Tuning an Antibody Fv Against an Asgard SCP2 Domain Protein

The target is an SCP2 domain-containing protein from the Asgard archaea, and the sequence shown may be just one of its domains. Every structure and binding outcome described here comes from computation, and none has been measured.

Target: MIASKLYNFLEGYFPNNPGLMNFLKPGAMWEYIIKSPNLDGEQSQTVLTFHLLKQSDDSLEMVEGPAPAKPDLILYFTEKAILNIITGSPPAEQYYDLYRKIMTHPTEDMDIDYKINKSRLKLWRKGYRLWSKIYKFSHIRR

Starting Fv: VH: DVQLQESGPGLVKPSQSLSLTCTVTGYSITSGHGLNWIRQFPGNELEWMGYISSSGSTYYNPSLKSRISITRDTSKNQFFLQLNPVTTEDTATYYCARATSGSSILGYWGQGTLVTVSA VL: DIKMTQSPSLMSASPGEKVTMTCSASSSIFAAYWYQQKPRSSPKPWIYLTSKLASGVPARFSGSGSGTSYSLTISSMEAEDAATYYCQQIFSSPETFGAGTKLEIK

Structure prediction before any mutation:
């Protein structure tokens, strides 16, 4: 899929779903890296990079390109994985259920990974302890 | 009130260049959505020709083998298509089209302009 | 290139009949898109992401499918539904359309 078209498609979902960052303080920031599948020994390529910034309790800003400062989380999706999750316009709980399903049963073209990019103390001060407990994020292992 | 309108010559000779303009009203061409050029042959087959993003990046159908150029003029809010050289097989109705927000379906189409390539 | 093959190329139906047309992709795609076109008119958005109706599309239309096999269904044919329907994929470059199914009213 053409990267700018993929971005426009994802922009129809993420800004309209501030619940993804429920319990986090304004200033929470995630970087998304969308990858091509790793097929036939070919190394996967970055297709699209964007970031989300929680501006207020009801507002997520979505911006194309890498985060301008160190993000809290870096999230890696294959193109098919992120499209599969958001196609139904799921609320946050369903989004994270689908996320965990793919995370636990990955395929070459359906894969998800993440990096916790700040210390746990810094993340807990931003509300990640409750967020990770509610959405079971800290229990996701590959 | 997004509107797209194609314009250009209806008749072009083989081996010459085809040049078309898509005039856009109702949104700024730099403000998030790019433009597709699509043609429809006399047998009604549709072909995606290419796309220019809101940032100006271009993507082309490989079948057009570097004959295609898509450009824009942001001050005039216009997109352009060039196809050079043309043959009689390039006779078609040419559309410019833009996606509807959040769905990527082509929700806005111009009326189309017929271009006949004939000696 | 992913080839989109539509079947049948031509069909007709009486008012009230159920209509189903198909679109096959030469390799797996994420979703199908559908357009309606009437003579002397531009294509209109009809169904996106396989099953979601575009704005203004009557509820008698539905779409389904996955992988390489997709369909458009009209639960009860109306005269205004006579048109040509095109499927499209946008997930592999180049973006490609099917050759169309022309639907006529009996």
């Amino acid at each position: 899929m053409i990267a700018s078209k993929l971005y426009n498609f994802l922009e129809g979902y993420f800004p309209n779903n501030p619940g993804l960052m429920n319990f986090l303080k304004p200033g929470a920031m995630w970087e998304y890296i969308i990858k091509s599948p790793n097929l036939d020994g070919e190394q996967s390529q970055t297709v699209l990079t964007f970031h989300l910034l929680k501006q207020s309790d009801d507002s997520l800003e979505m911006v194309e390109g890498p985060a301008p400062a160190k993000p809290d989380l870096i999230l890696y999706f294959t193109e098919k994985a992120i499209l599969n999750i958001i196609t139904g316009s799921p609320p946050a709980e369903q989004y994270y259920d689908l996320y965990r399903k793919i995370m636990t049963h990955p395929t070459e073209d359906m894969d998800i990974d993440y990096k916790i990019n700040k210390s746990r103390l810094k993340l807990w001060r931003k509300g990640y302890r409750l967020w990770s407990k509610i959405y079971k994020f800290s229990h996701i292992r590959r | 009130d997004v509107q797209l309108q194609e314009s250009g010559p209806g008749l072009v000779k083989p081996s010459q260049s085809l040049s078309l303009t898509c005039t856009v009203t109702g949104y700024s061409i730099t403000s998030g959505h790019g433009l597709n050029w699509i043609r429809q042959f006399p047998g009604n087959e549709l072909e995606w020709m290419g796309y220019i993003s809101s940032s100006g990046s271009t993507y082309y159908n490989p079948s057009l083998k570097s004959r295609i150029s898509i450009t824009r003029d942001t001050s005039k809010n216009q997109f352009f298509l060039q196809l050079n050289p043309v043959t009689t097989e390039d006779t078609a109705t040419y559309y410019c089209a833009r996606a509807t927000s959040g769905s990527s379906i082509l929700g806005y189409w111009g009326q189309g302009t017929l271009v006949t390539v004939s000696a | 290139d992913i080839k989109m093959t539509q079947s049948p190329s031509l069909m007709s139906a009486s008012p009230g009949e159920k209509v189903t047309m198909t679109c096959s992709a030469s390799s797996s795609i994420f979703a199908a898109y559908w357009y309606q076109q009437k003579p002397r008119s531009s294509p209109k958005p009809w169904i996106y992401l396989t099953s979601k109706l575009a704005s203004g599309v009557p509820a008698r239309f539905s779409g389904s499918g996955s992988g390489t096999s997709y369909s458009l269904t009209i639960s009860s044919m109306e005269a205004e539904d006579a048109a040509t329907y095109y499927c499209q994929q946008i997930f592999s470059s180049p973006e490609t359309f099917g050759a169309g199914t022309k639907l006529e009213i009996k």

Residues are numbered sequentially along each chain, not by an antibody convention. The site joins the target's N-terminus, Met1 and Ile2, to a helix bearing Ser4, Lys5, Asn8 and Phe9 and a second helical patch around Leu83, Asn84 and Thr87. Initially, heavy-chain Trp48, Tyr51 and Tyr59 surround target Ile2, while heavy-chain Asn36 and light-chain Glu95 engage target Lys5. The light chain covers the second patch. Each variant is compared with the parent, the best design up to that point.

Variant 1 puts aspartate in place of heavy-chain Ser53, which grazes target Ser4, and alanine in place of heavy-chain Thr58, which makes no steady contact. It also puts glutamine in place of light-chain Phe30, which lies against target Leu83, Asn84 and Thr87, and valine in place of light-chain Ile90, near target Met1. Predicted engagement is comparable, and the parent stays. Asp53 hydrogen-bonds to Ser4 as Tyr51 ceases to, and Gln30 retains only Leu83, so gains and losses may cancel.

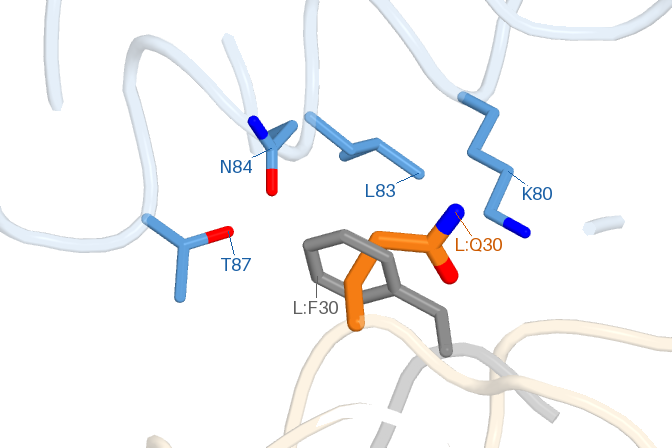
Glutamine (orange, new) in place of light-chain Phe30 (gray, old), with target Lys80, Leu83, Asn84 and Thr87 in blue. The close-ups each come from a single predicted structure, whose polar contacts are dashed; only those that persist from model to model count as bonds in the text.

Variant 2 has valine in place of heavy-chain Tyr51, which contacts target Ile2, Ser4 and Lys5, and glycine in place of light-chain Lys52, which hydrogen-bonds to the backbone of target Thr87. With these substitutions, the target is expected to be held far more weakly. No reliable complex emerges. Both replacements are probably too short to preserve the old contacts.

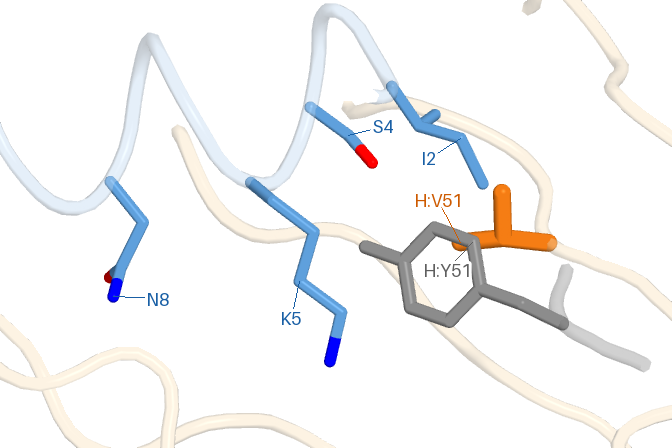
Valine in place of heavy-chain Tyr51, with target Ile2, Ser4, Lys5 and Asn8.

Variant 3 alters heavy-chain CDR-H3, with glutamate in place of Ala99, which has no regular partner, and leucine in place of Ser104, which brushes target Met1, Lys5 and Phe9. The pair enhances predicted affinity, and this becomes the parent. Glu99 forms a salt bridge with Lys5, while Leu104 nestles against Met1, Lys5 and Phe9. Together they seem to suit both parts of a lysine, its charged tip and its hydrocarbon stem.

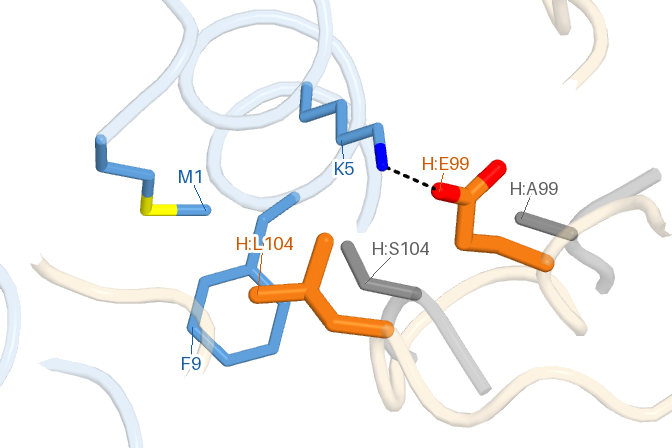
Glutamate and leucine in place of heavy-chain Ala99 and Ser104, with target Met1, Lys5 and Phe9.

Variant 4 puts tyrosine in place of both light-chain Phe30, on the second patch, and Phe91, which rests on target Met1 and Leu83. Modelled engagement is greatly reduced, and the binding mode becomes uncertain. Each ring gains only a hydroxyl, so one or both sites may lack room or a partner for it.

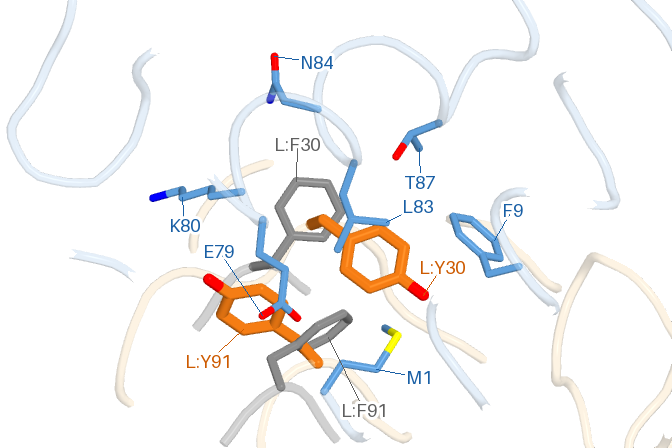
Tyrosine in place of light-chain Phe30 and Phe91, with target Met1, Phe9, Leu83, Asn84 and Thr87.

Variant 5 has leucine in place of heavy-chain Tyr59, a neighbor of target Ile2, and methionine in place of heavy-chain Ser103, which skims target Phe9. Leucine also replaces light-chain Phe30 on the second patch, and tyrosine replaces light-chain Ile90 near target Met1. The prediction is a much weaker hold, without a dependable structure. Lost aromatic surface or added bulk could be responsible.

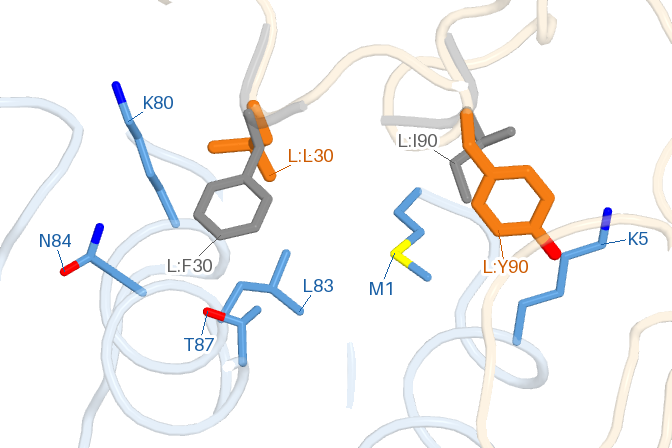
Leucine and tyrosine in place of light-chain Phe30 and Ile90, overlaid on the earlier design's pose, with target Met1, Leu83, Asn84 and Thr87.

Variant 6 changes only the heavy chain. Threonine replaces His33, which leans on target Asn8, and alanine replaces Glu99, the partner of target Lys5. Aspartate replaces Leu35 and asparagine replaces Ser57, both outside the contact surface. These substitutions sharply reduce predicted affinity and leave no trustworthy complex. The missing salt bridge is one suspect, and a charge at the formerly hydrophobic position 35 is another.

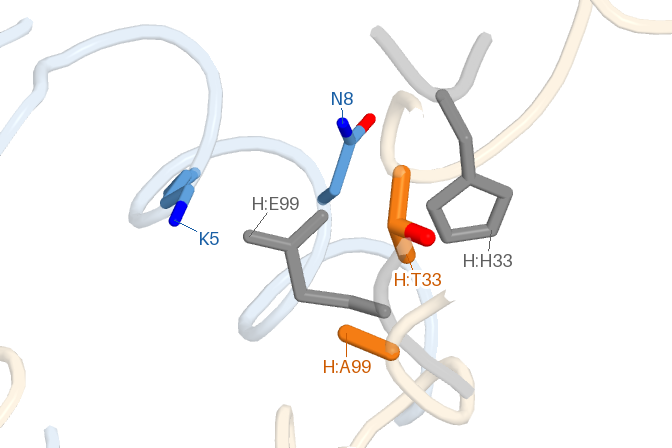
Threonine and alanine in place of heavy-chain His33 and Glu99, with target Lys5 and Asn8.

Variant 7 puts aspartate in place of heavy-chain Gly32, whose backbone bonds to target Asn8, histidine in place of heavy-chain Tyr51, against target Ile2 and Lys5, and serine in place of heavy-chain Gly102, near target Phe9. Leucine replaces light-chain Phe30 on the second patch. Computed engagement falls far below the parent's, and the Fv cannot be placed with confidence. Glycine permits backbone shapes that other residues resist, so loop strain may contribute.

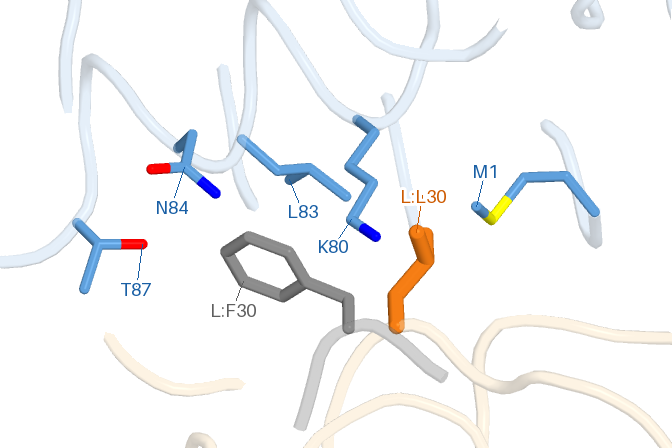
Leucine in place of light-chain Phe30, with target Lys80, Leu83, Asn84 and Thr87.

Variant 8 has isoleucine in place of both heavy-chain Tyr51, against target Ile2 and Lys5, and light-chain Phe91, against target Met1 and Leu83. The target is predicted to be held more weakly. Ile51 loses Ile2, and Ile91 keeps a backbone hydrogen bond to Met1 but packs against target Glu79 and Lys80 instead. Heavy-chain Asn36 also releases Lys5. Hydrophobicity alone apparently cannot replace the reach and shape of these rings.

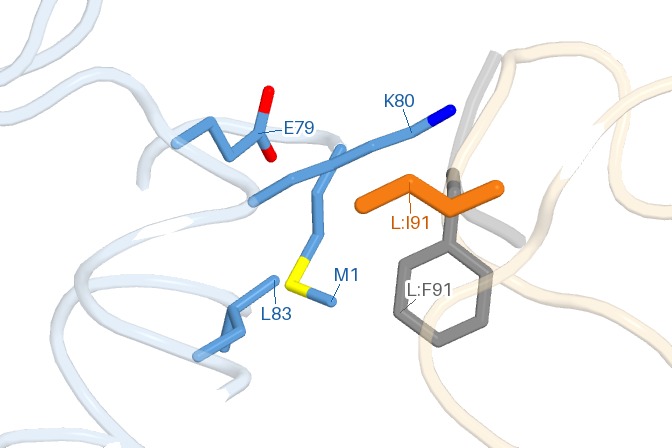
Isoleucine in place of light-chain Phe91, with target Met1, Glu79, Lys80 and Leu83.

Variant 9 puts phenylalanine in place of heavy-chain Gly102, at the edge of target Phe9, and glutamine in place of heavy-chain Leu104, which covers target Met1, Lys5 and Phe9. The pair greatly lowers predicted affinity, and no convincing arrangement is found. The ring may crowd the loop, while glutamine probably suits the nonpolar surface poorly.

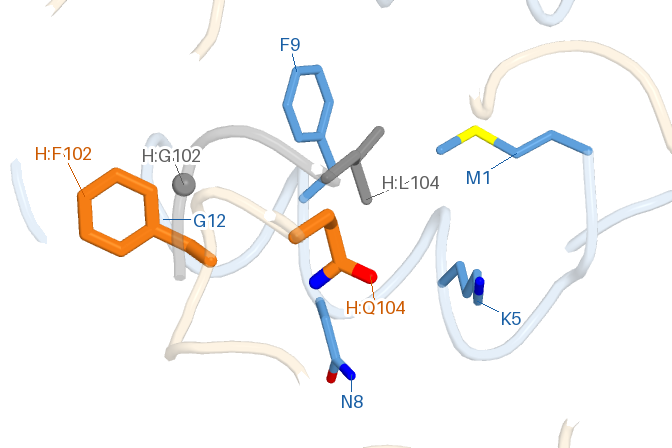
Phenylalanine and glutamine in place of heavy-chain Gly102 and Leu104, with target Met1, Lys5 and Phe9.

Variant 10 has alanine in place of both heavy-chain Glu99, paired with target Lys5, and Gly107, which stays clear of the target. Modelled engagement is much reduced. Neither alanine makes a lasting contact. The lost salt bridge is the simplest explanation, though position 107 could affect the loop's shape.

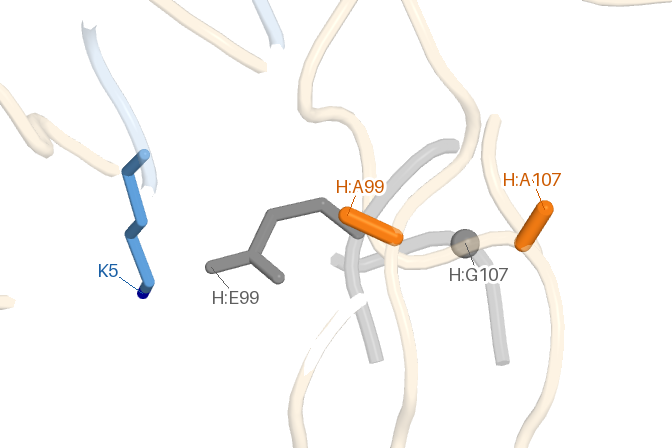
Alanine in place of heavy-chain Glu99 and Gly107, with target Lys5.

Variant 11 puts valine in place of heavy-chain Tyr59, beside target Ile2, and threonine in place of light-chain Lys52, which reaches the backbone of target Thr87. The expected hold is far weaker, and the complex is poorly defined. Shortening these side chains may remove support from both ends of the site.

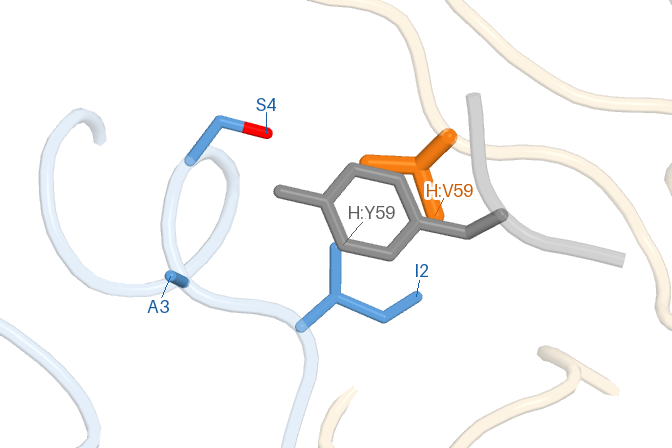
Valine in place of heavy-chain Tyr59, with target Ile2, Ala3 and Ser4.

Variant 12 has asparagine in place of heavy-chain Ser103, marginally in touch with target Phe9, and histidine in place of light-chain Phe30, over target Leu83, Asn84 and Thr87. The substitutions raise predicted affinity, and both pass into the new parent. His30 still packs against Leu83 and Asn84 and hydrogen-bonds to Thr87. Asn103 remains peripheral, and Leu104 loses Met1. A small polar ring plausibly suits this partly polar patch, although histidine is not tested alone.

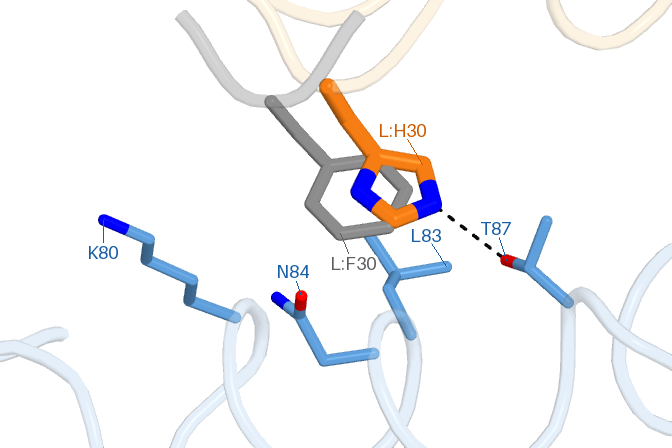
Histidine in place of light-chain Phe30, with target Lys80, Leu83, Asn84 and Thr87.

Variant 13 puts threonine, glutamine and lysine in place of heavy-chain His33, Thr100 and Ser101, respectively, none of which steadily touches the target in this parent. Aspartate replaces heavy-chain Ser53, close to target Ser4. Computed engagement improves, and this becomes the parent. Lys101 forms a salt bridge with target Glu11, Asp53 hydrogen-bonds to Ser4, and Thr33 grazes target Asn8, while Gln100 makes no contact. Heavy-chain Gly32 and Tyr51 lose their bonds to Asn8 and Ser4. The new charge pair is an attractive explanation, but the credit cannot be divided.

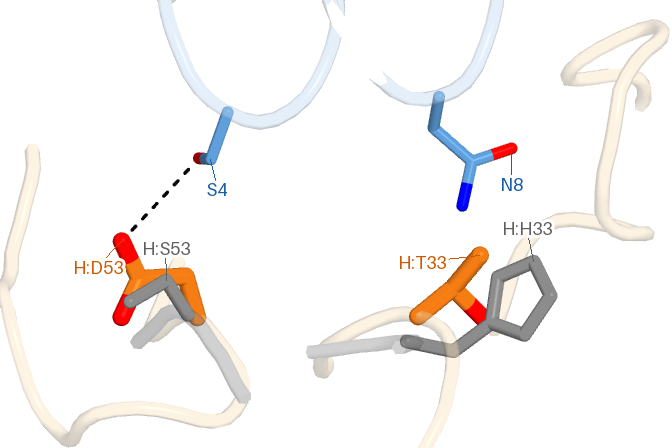
Threonine and aspartate in place of heavy-chain His33 and Ser53, with target Ser4 and Asn8.

Variant 14 restores histidine in place of heavy-chain Thr33, near target Asn8, and serine in place of both heavy-chain Asp53, bonded to target Ser4, and Leu104, on target Lys5 and Phe9. Phenylalanine replaces light-chain His30, which now spans target Lys80, Leu83, Asn84 and Thr87. The target is predicted to be held far more weakly. The serines make only glancing contacts, Phe30 misses Lys80, and Trp48 and Tyr51 slip off Ile2. Lys101 remains, so it appears insufficient by itself.

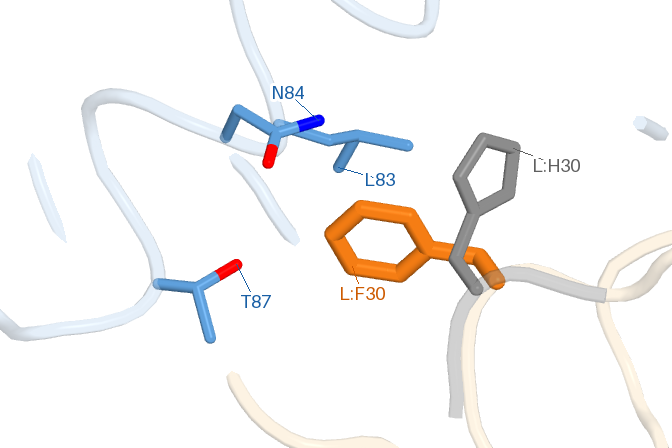
Phenylalanine in place of light-chain His30, with the earlier binder overlaid on the new pose beside target Leu83, Asn84 and Thr87.

Variant 15 has tyrosine in place of heavy-chain Asn36 and glutamine in place of heavy-chain Glu99, both partners of target Lys5. The substitutions cut predicted affinity severely. Tyr36 preserves a hydrogen bond, but Gln99 scarcely meets the lysine, and Trp48 loses Ile2. Because glutamine resembles glutamate in size, the charge seems to matter, though tyrosine's bulk may also disturb the fit.

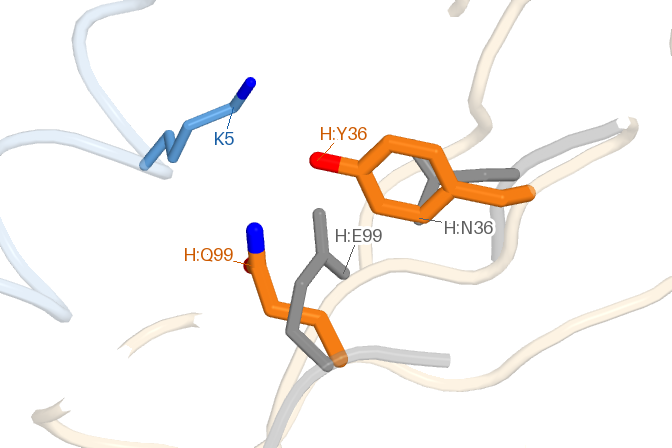
Tyrosine and glutamine in place of heavy-chain Asn36 and Glu99, with target Lys5.

Variant 16 puts serine in place of heavy-chain Thr33, lightly touching target Asn8, and valine in place of heavy-chain Ile105, which has no steady partner. Modelled engagement is essentially unchanged, and the parent is retained. So are the contacts, suggesting that these positions tolerate modest trimming.

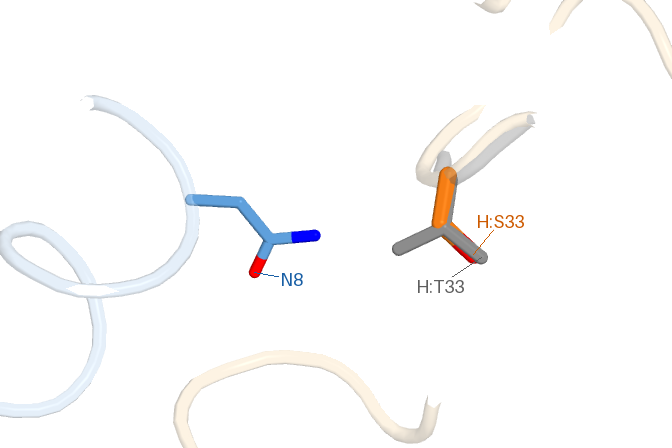
Serine in place of heavy-chain Thr33, with target Asn8.

Variant 17 has arginine in place of heavy-chain Lys101, paired with target Glu11, and lysine in place of light-chain Phe91, which now rests on target Phe9 and Leu83. A weaker hold is expected. Arg101 keeps the salt bridge, whereas Lys91 makes only a backbone hydrogen bond to Met1, and His30 loses much of its packing. A charge facing the hydrophobic surface is the likelier cause.

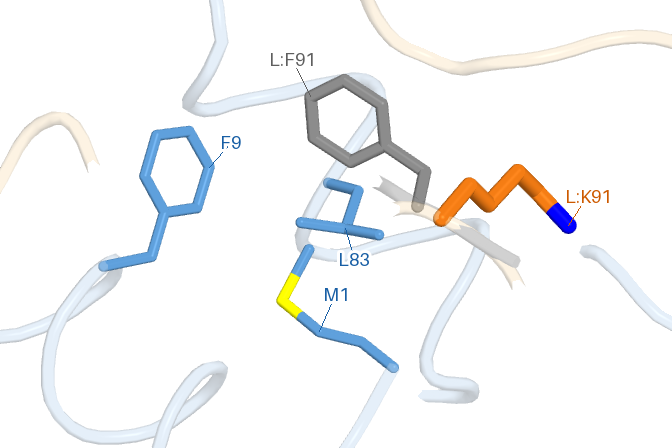
Lysine in place of light-chain Phe91, with target Met1, Phe9 and Leu83.

The best design is variant 13, which has a confidently modelled interface and is predicted to bind far better than the starting Fv. It carries heavy-chain Thr33, Asp53, Glu99, Gln100, Lys101, Asn103 and Leu104, together with light-chain His30.

Final Fv: VH: DVQLQESGPGLVKPSQSLSLTCTVTGYSITSGTGLNWIRQFPGNELEWMGYIDSSGSTYYNPSLKSRISITRDTSKNQFFLQLNPVTTEDTATYYCAREQKGNLILGYWGQGTLVTVSA VL: DIKMTQSPSLMSASPGEKVTMTCSASSSIHAAYWYQQKPRSSPKPWIYLTSKLASGVPARFSGSGSGTSYSLTISSMEAEDAATYYCQQIFSSPETFGAGTKLEIK

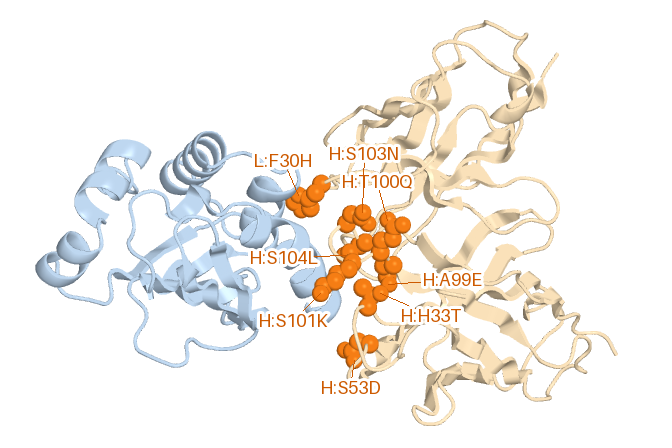
The final complex, with the target pale blue, the Fv pale orange and side chains that differ from the start as orange spheres.

Against this target, the predictions favor surrounding Lys5 with acids at heavy-chain 99 and light-chain 95 and a compact hydrogen-bonding residue at heavy-chain 36. They favor aromatic residues at heavy-chain 48, 51 and 59 around target Ile2. Target Phe9 is best covered by nonpolar side chains, namely heavy-chain Leu104, light-chain Leu49 and light-chain Phe91, which also reaches target Leu83. At the rim, the preferred design offers histidine at light-chain 30 to the second patch, aspartate at heavy-chain 53 to target Ser4, and a positive charge at heavy-chain 101 to target Glu11. Because substitutions come in groups, each preference is an inference. The predictions argue against neutralizing heavy-chain Glu99, shrinking the rings around target Ile2, or placing polar groups at heavy-chain 104 or light-chain 91.